User: What surface does this 63-residue minibinder cover on its target, a DUF4299 family protein from an unclassified Campylobacter?

Target: MSVVFKIKNKKKFFGYESVLNVAQALEILPGLEQFNFDENDPAFNKQKFYSFKIPKDGYLFLGIRGVSGRGFELRYDAGSKSYEIRILTPSAKSDWETGLEYISNLALRLGSSITADINEEIYDSQSVLKFDYQKDILFGLKGIQSELANSDEESINEGLIRAFAINSKMIDEILSSSDPVAKFSKLMVESQC

Starting binder: MTDDEVQDGKILARFLLNTIRKDLLEEFKRKGWIKKLKDYEALKAAIDGILNAIKAFLLSKLS

Computed backbone of the complex, before any changes:
Amino acid sequence: MSVVFKIKNKKKFFGYESVLNVAQALEILPGLEQFNFDENDPAFNKQKFYSFKIPKDGYLFLGIRGVSGRGFELRYDAGSKSYEIRILTPSAKSDWETGLEYISNLALRLGSSITADINEEIYDSQSVLKFDYQKDILFGLKGIQSELANSDEESINEGLIRAFAINSKMIDEILSSSDPVAKFSKLMVESQC
Amino acid sequence: MTDDEVQDGKILARFLLNTIRKDLLEEFKRKGWIKKLKDYEALKAAIDGILNAIKAFLLSKLS
């Protein structure tokens, strides 16, 4: 379960601008890191990886260490000449805030509008920042509660670094709290520390 | 193949295999095969082992 935002690449006289490389993608938002590769691995070739174009047959996993829980995914769809940003449902409040700021900054750089797969609205770099992500988080939490009802199973919520498991007792405590979105967000981010 | 082409191939293969791993784990969750964290971790480790073997084979063909 997720929301996917699409942003068309910038046109030029013939065709479209070059697809951003990893280094350029990271520069869109200060403090952003990639989580596809362990950069401390001695076999990791940072210069080569950072020069690689955003993939169409995979996803770049992005987030801010200590801030993000699940982060967001970035790919380039060659068929539609568009960047796609995927934010999982549910994600932490901070994942939405960083993801929407990223989408806003990228759209502004490209001079393009933004669409989301969950509705028919067209956003710009300002209006996308008002996307109702608290509704999306709450929808995801209620879905988890329904899935786990009368069960000893767990909901597995992958983060940038490790999975976060939620059992029936935990989801009931989250949803009965005064601010379920804030409580889930804190736990999701803390699980990545 | 040049050294640059070999490195490009390694990066492309890594992105493709990361996507395959993610898609497999999502499908296993949809099928109800992952019920607890231990199931997720066991399946992820098994998939990673298989994908590492495939990567090693592909890299042997690039050198």

Advisor: The binder's first helix lies across a largely hydrophobic patch formed by target F37, F49, F52 and P55. Its loop and the start of its second helix meet an acidic stretch, target D152, E153 and E154, and the neighboring strands. All structures and changes in binding described here come from computation rather than experiment.

User: What do I11L, R14P and F15K do in the first trial?

Advisor: Together they are computed to be strongly unfavorable. Binder F15 rested against target N36, F49, P55 and L60, whereas lysine reaches only P55 and D57. Binder L11 loses target K48, and P14 still meets target F37. Lost hydrophobic packing and a proline straining the helix are both plausible causes.

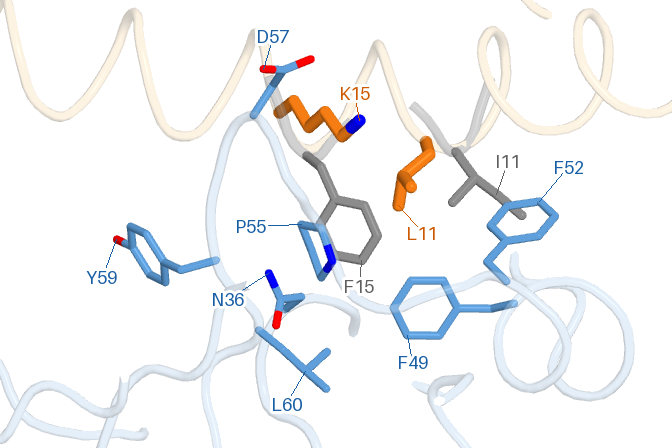
F15K and I11L near target F49, F52, P55 and D57, with old side chains gray, new ones orange and target residues blue. In every panel, a dashed line is a polar contact in that particular model; only those that persist from model to model count as bonds in the text.

User: What about V6K?

Advisor: It is computed to be about neutral, so the starting design stays. Neither valine nor lysine makes lasting contact with the target from this first-helix position.

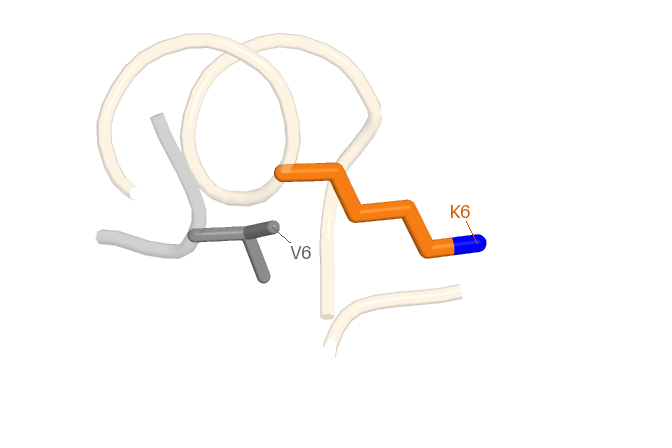
V6K, with no target residue near enough to draw.

User: And K35M, in the loop?

Advisor: This mutation is computed to be highly unfavorable. Methionine keeps the backbone hydrogen bond to target E154 but loses lysine's packing and salt bridge with E153. Binder K22 and E26 also lose their salt bridges, suggesting that the loop helps seat the first helix.

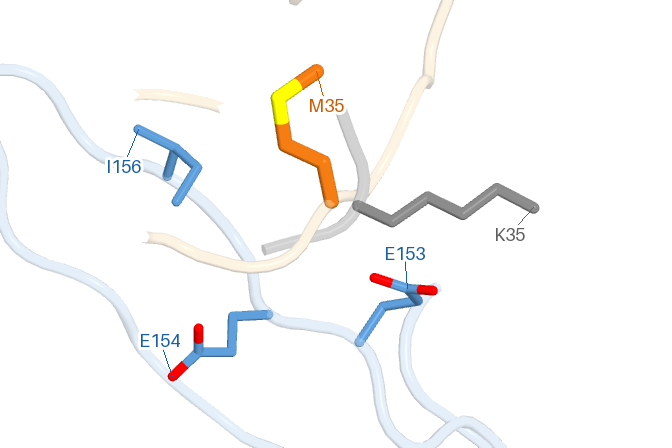
K35M beside target E153, E154 and I156.

User: How does L59F fare?

Advisor: It is computed to be favorable and joins the best design so far. Neither side chain steadily touches the target from this second-helix position. Elsewhere, binder N18 gains a hydrogen bond to target N36 and contact with F37, while binder F15 leaves N36, so the benefit may be indirect.

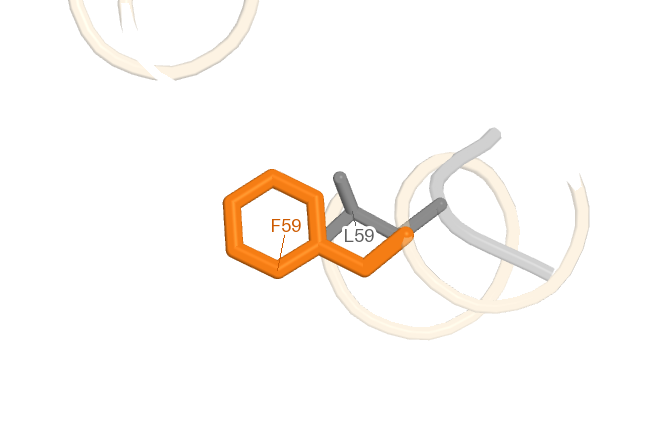
L59F, with no target residue within drawing range.

User: What happens with Y40H?

Advisor: Against the L59F design, it is computed to be unfavorable. The second-helix tyrosine lay across target I156, E158 and A163. Histidine keeps I156 and hydrogen-bonds to E158 but loses A163, so the new bond apparently cannot make up for the smaller ring.

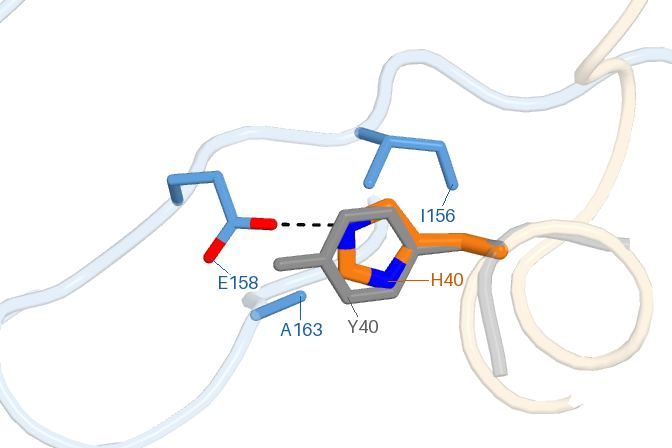
Y40H against target I156, E158 and A163.

User: And K35F?

Advisor: The swap is computed to be very unfavorable. Phenylalanine preserves the packing against target E153 and the backbone bond to E154, but cannot form a salt bridge. Binder K29 and K36 lose theirs as well. As with methionine, the missing charge probably matters.

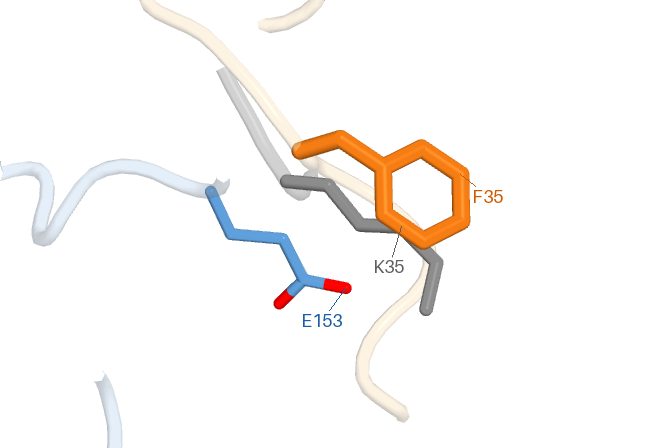
K35F next to target E153.

User: What comes of F15K, E26M and L37F?

Advisor: That combination is computed to be strongly unfavorable. Previously, binder F15 sat in the hydrophobic patch, E26 paired with target R86, and L37 touched target A165. The variant cannot be placed reliably on the target, so there are no new contacts to explain the result.

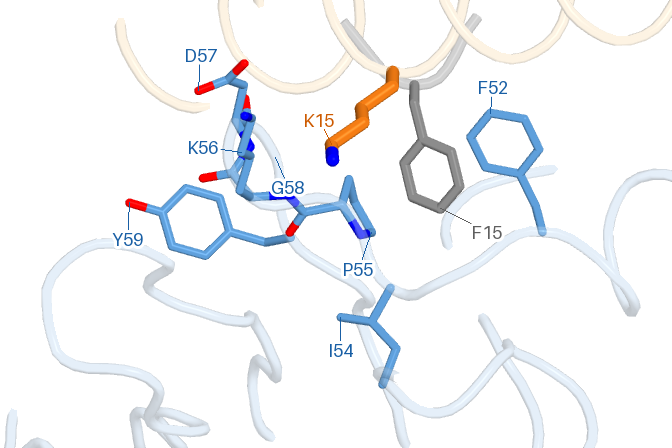
F15K, with the variant overlaid on the earlier design's pose, near target F52, P55, D57 and Y59.

User: How about I11L, R21K and A53E?

Advisor: This set is computed to be favorable, and all of it carries forward. Binder L11 keeps target K48 and F49 while trading F52 for F37, and binder L12 picks up target P55. Binder positions 21 and 53 have no persistent target contact before or after. The first helix may fit the patch better, though no single mutation can take the credit.

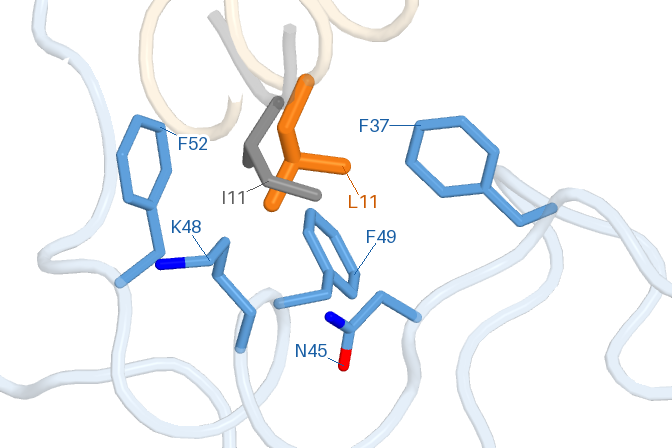
I11L among target F37, K48, F49 and F52.

User: What do L12R, K35S and K36V do?

Advisor: Their joint effect is computed to be highly unfavorable. Binder position 12 shifts from target P55 to F52. In the loop, S35 retains the backbone bond to target E154, but the salt bridges to target E153 and D152 vanish with the lysines. A neutral loop likely suits this acidic stretch poorly.

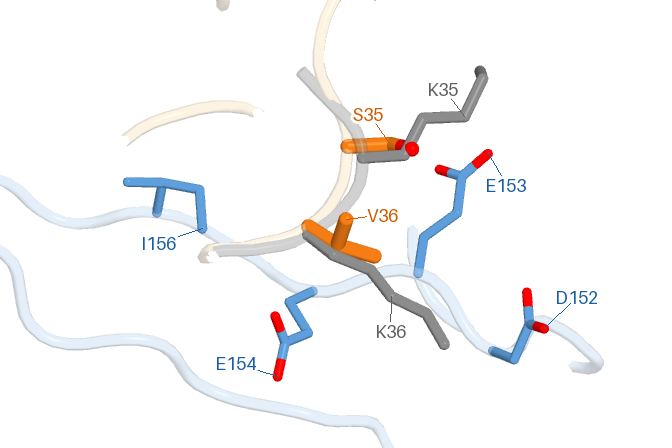
K36V and K35S facing target D152, E153 and E154.

User: And L11Y, F15D and D23N?

Advisor: These are computed to be very unfavorable. Binder Y11 hydrogen-bonds to the backbone of target A43 and N45 but leaves F37 and F49. Binder D15 only grazes the patch that phenylalanine covered, and N23 loses the hydrogen bond to target Y59. Placing a short acid against a hydrophobic surface is one likely cost.

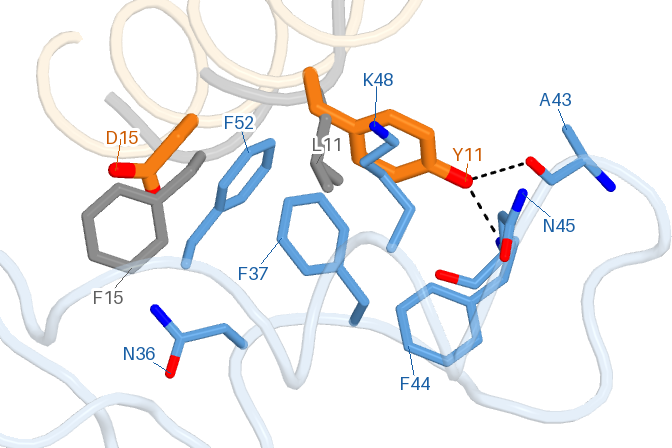
L11Y and F15D near target F37, A43, N45 and F52.

User: What about R14F?

Advisor: On its own, it is computed to be unfavorable. Both side chains contact target F37 from the first helix, but arginine also made a salt bridge to target D41 and a hydrogen bond to the A43 backbone. Here the ring finds no new partners, which may explain the loss.

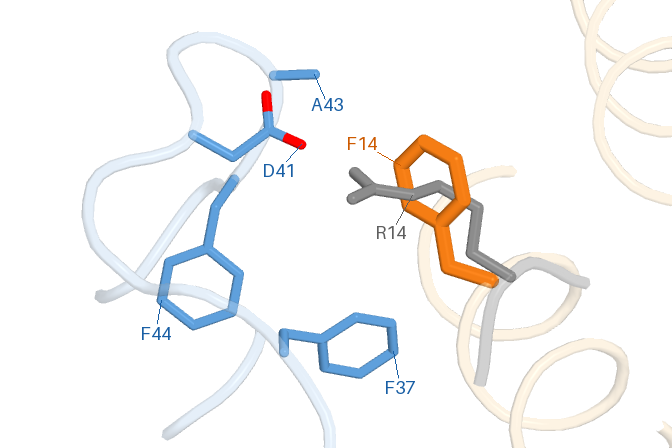
R14F beside target F37, D41, A43 and F44.

User: How do L11I, F15R and K22R compare?

Advisor: They are computed to be roughly neutral, leaving the best design so far unchanged. Binder I11 trades target F37 for F52. Binder R15 lies against target F37, F52 and P55 and hydrogen-bonds to the K53 backbone, while binder R22 gains a salt bridge to target E73. These bonds may offset the loss of phenylalanine's broader packing.

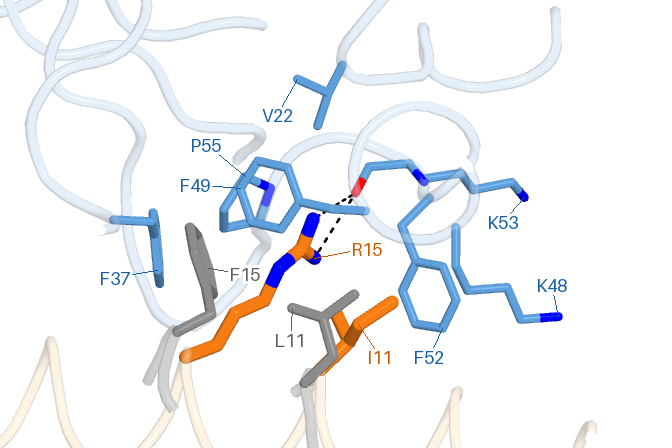
F15R and L11I among target F37, F49, F52, K53 and P55.

User: What follows from D4S, F15M and K36M?

Advisor: The trial is computed to be strongly unfavorable. Binder S4 hydrogen-bonds to target K48, which aspartate only brushed. Binder M15 stays on the patch, gaining target F52 but losing N36, G58 and Y59, and binder M36 gives up the salt bridge to target D152. Either methionine could be responsible.

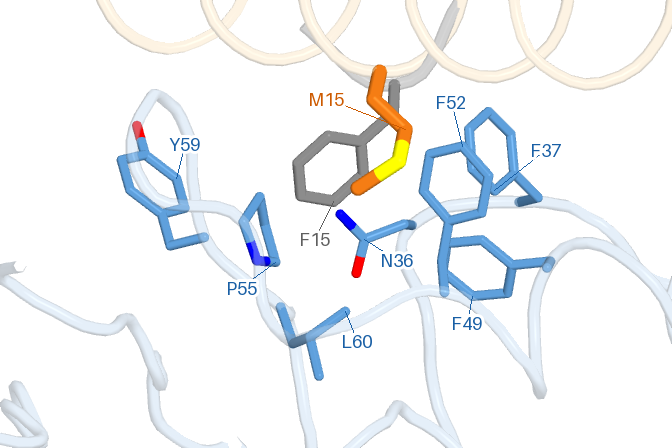
F15M against target F37, F49, F52 and P55.

User: And L11I, K35R and F59L?

Advisor: Taken together, they are computed to be unfavorable. Binder R35 preserves lysine's contacts, including the salt bridge to target E153. Binder I11 again trades target F37 for F52, and position 59 still lacks a steady contact. Undoing earlier mutations may be the cost, but the arginine's share cannot be separated.

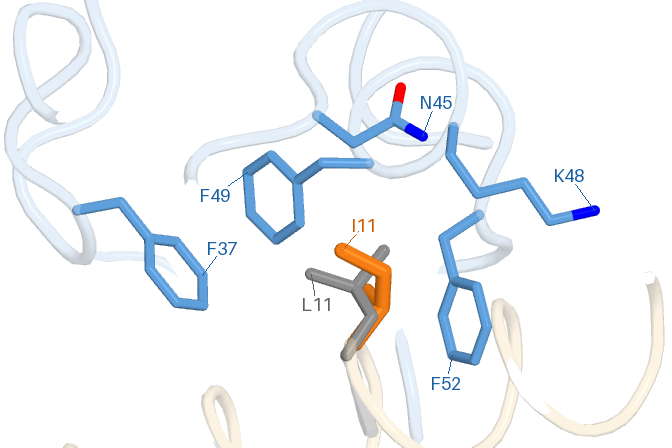
L11I near target F37, K48, F49 and F52.

User: What about R14F, D23N and K44Q?

Advisor: This combination is computed to be favorable and becomes the best design so far. Binder F14 loses arginine's polar bonds but now nestles against target A43 and F44 as well as F37. Binder N23 releases target Y59, and binder position 44 has no stable contact either way. Since R14F alone was unfavorable, one or both accompanying mutations seem to matter, perhaps by letting the helix settle differently.

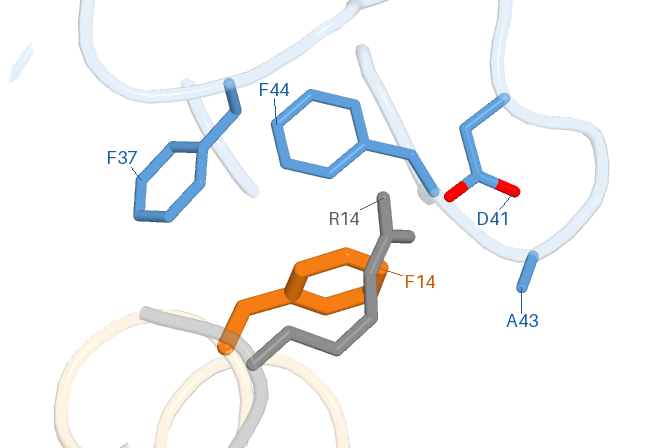
R14F with target F37, D41, A43 and F44.

User: How do L16F, K36V and F59R fare?

Advisor: They are computed to be highly unfavorable and are not kept. Binder F16 only skims target D57, where leucine had packed, and V36 loses the salt bridge to target D152. Binder position 59, which by now touches target A43, still does so as arginine. The lost loop charge is again a plausible contributor.

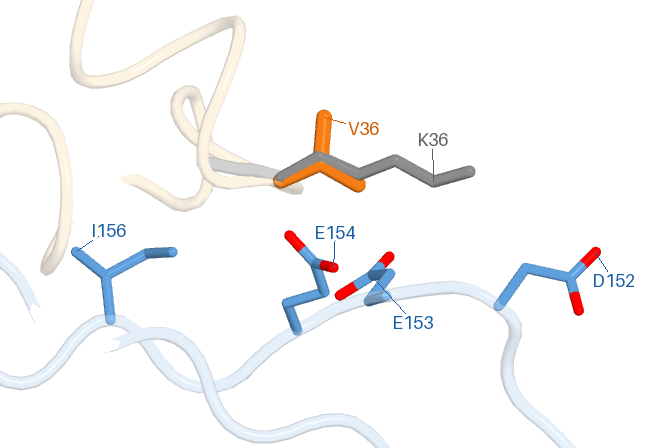
K36V beside target D152, E153 and E154.

User: Which design comes out best, and what does this target want from a binder?

Advisor: The best carries I11L, R14F, R21K, D23N, K44Q, A53E and L59F, and its predicted binding is far more favorable than that of the starting design.

Final binder: MTDDEVQDGKLLAFFLLNTIKKNLLEEFKRKGWIKKLKDYEALQAAIDGILNEIKAFLFSKLS

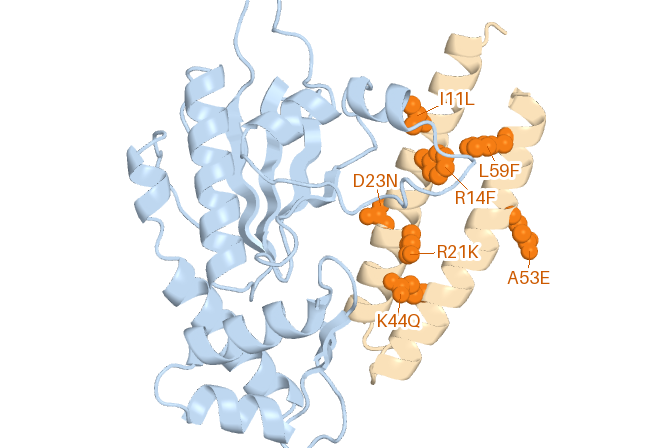
The final complex, with the target pale blue, the binder pale orange and side chains that differ from the start as orange spheres.

The predictions favor a hydrophobic face on the first helix, with binder L11, F14 and F15 covering target F37, F44, F49, F52 and P55. Phenylalanine at binder position 14 is favored only alongside D23N and K44Q. On the second helix, they prefer tyrosine to histidine at position 40, against target I156, E158 and A163, and phenylalanine to leucine at 59, which ends up against target A43.

They also favor a positive loop, with binder K35 and K36 pairing with target E153 and D152 beside the backbone bonds to E154. The evidence is firmest for K35, since K36 changes only in combinations.

The predictions argue against neutralizing either loop lysine, and against lysine, aspartate or methionine at binder position 15. Those position 15 mutations all come with others, and arginine is tolerated there in one combination, so the aromatic ring is the best-supported choice rather than a strict requirement.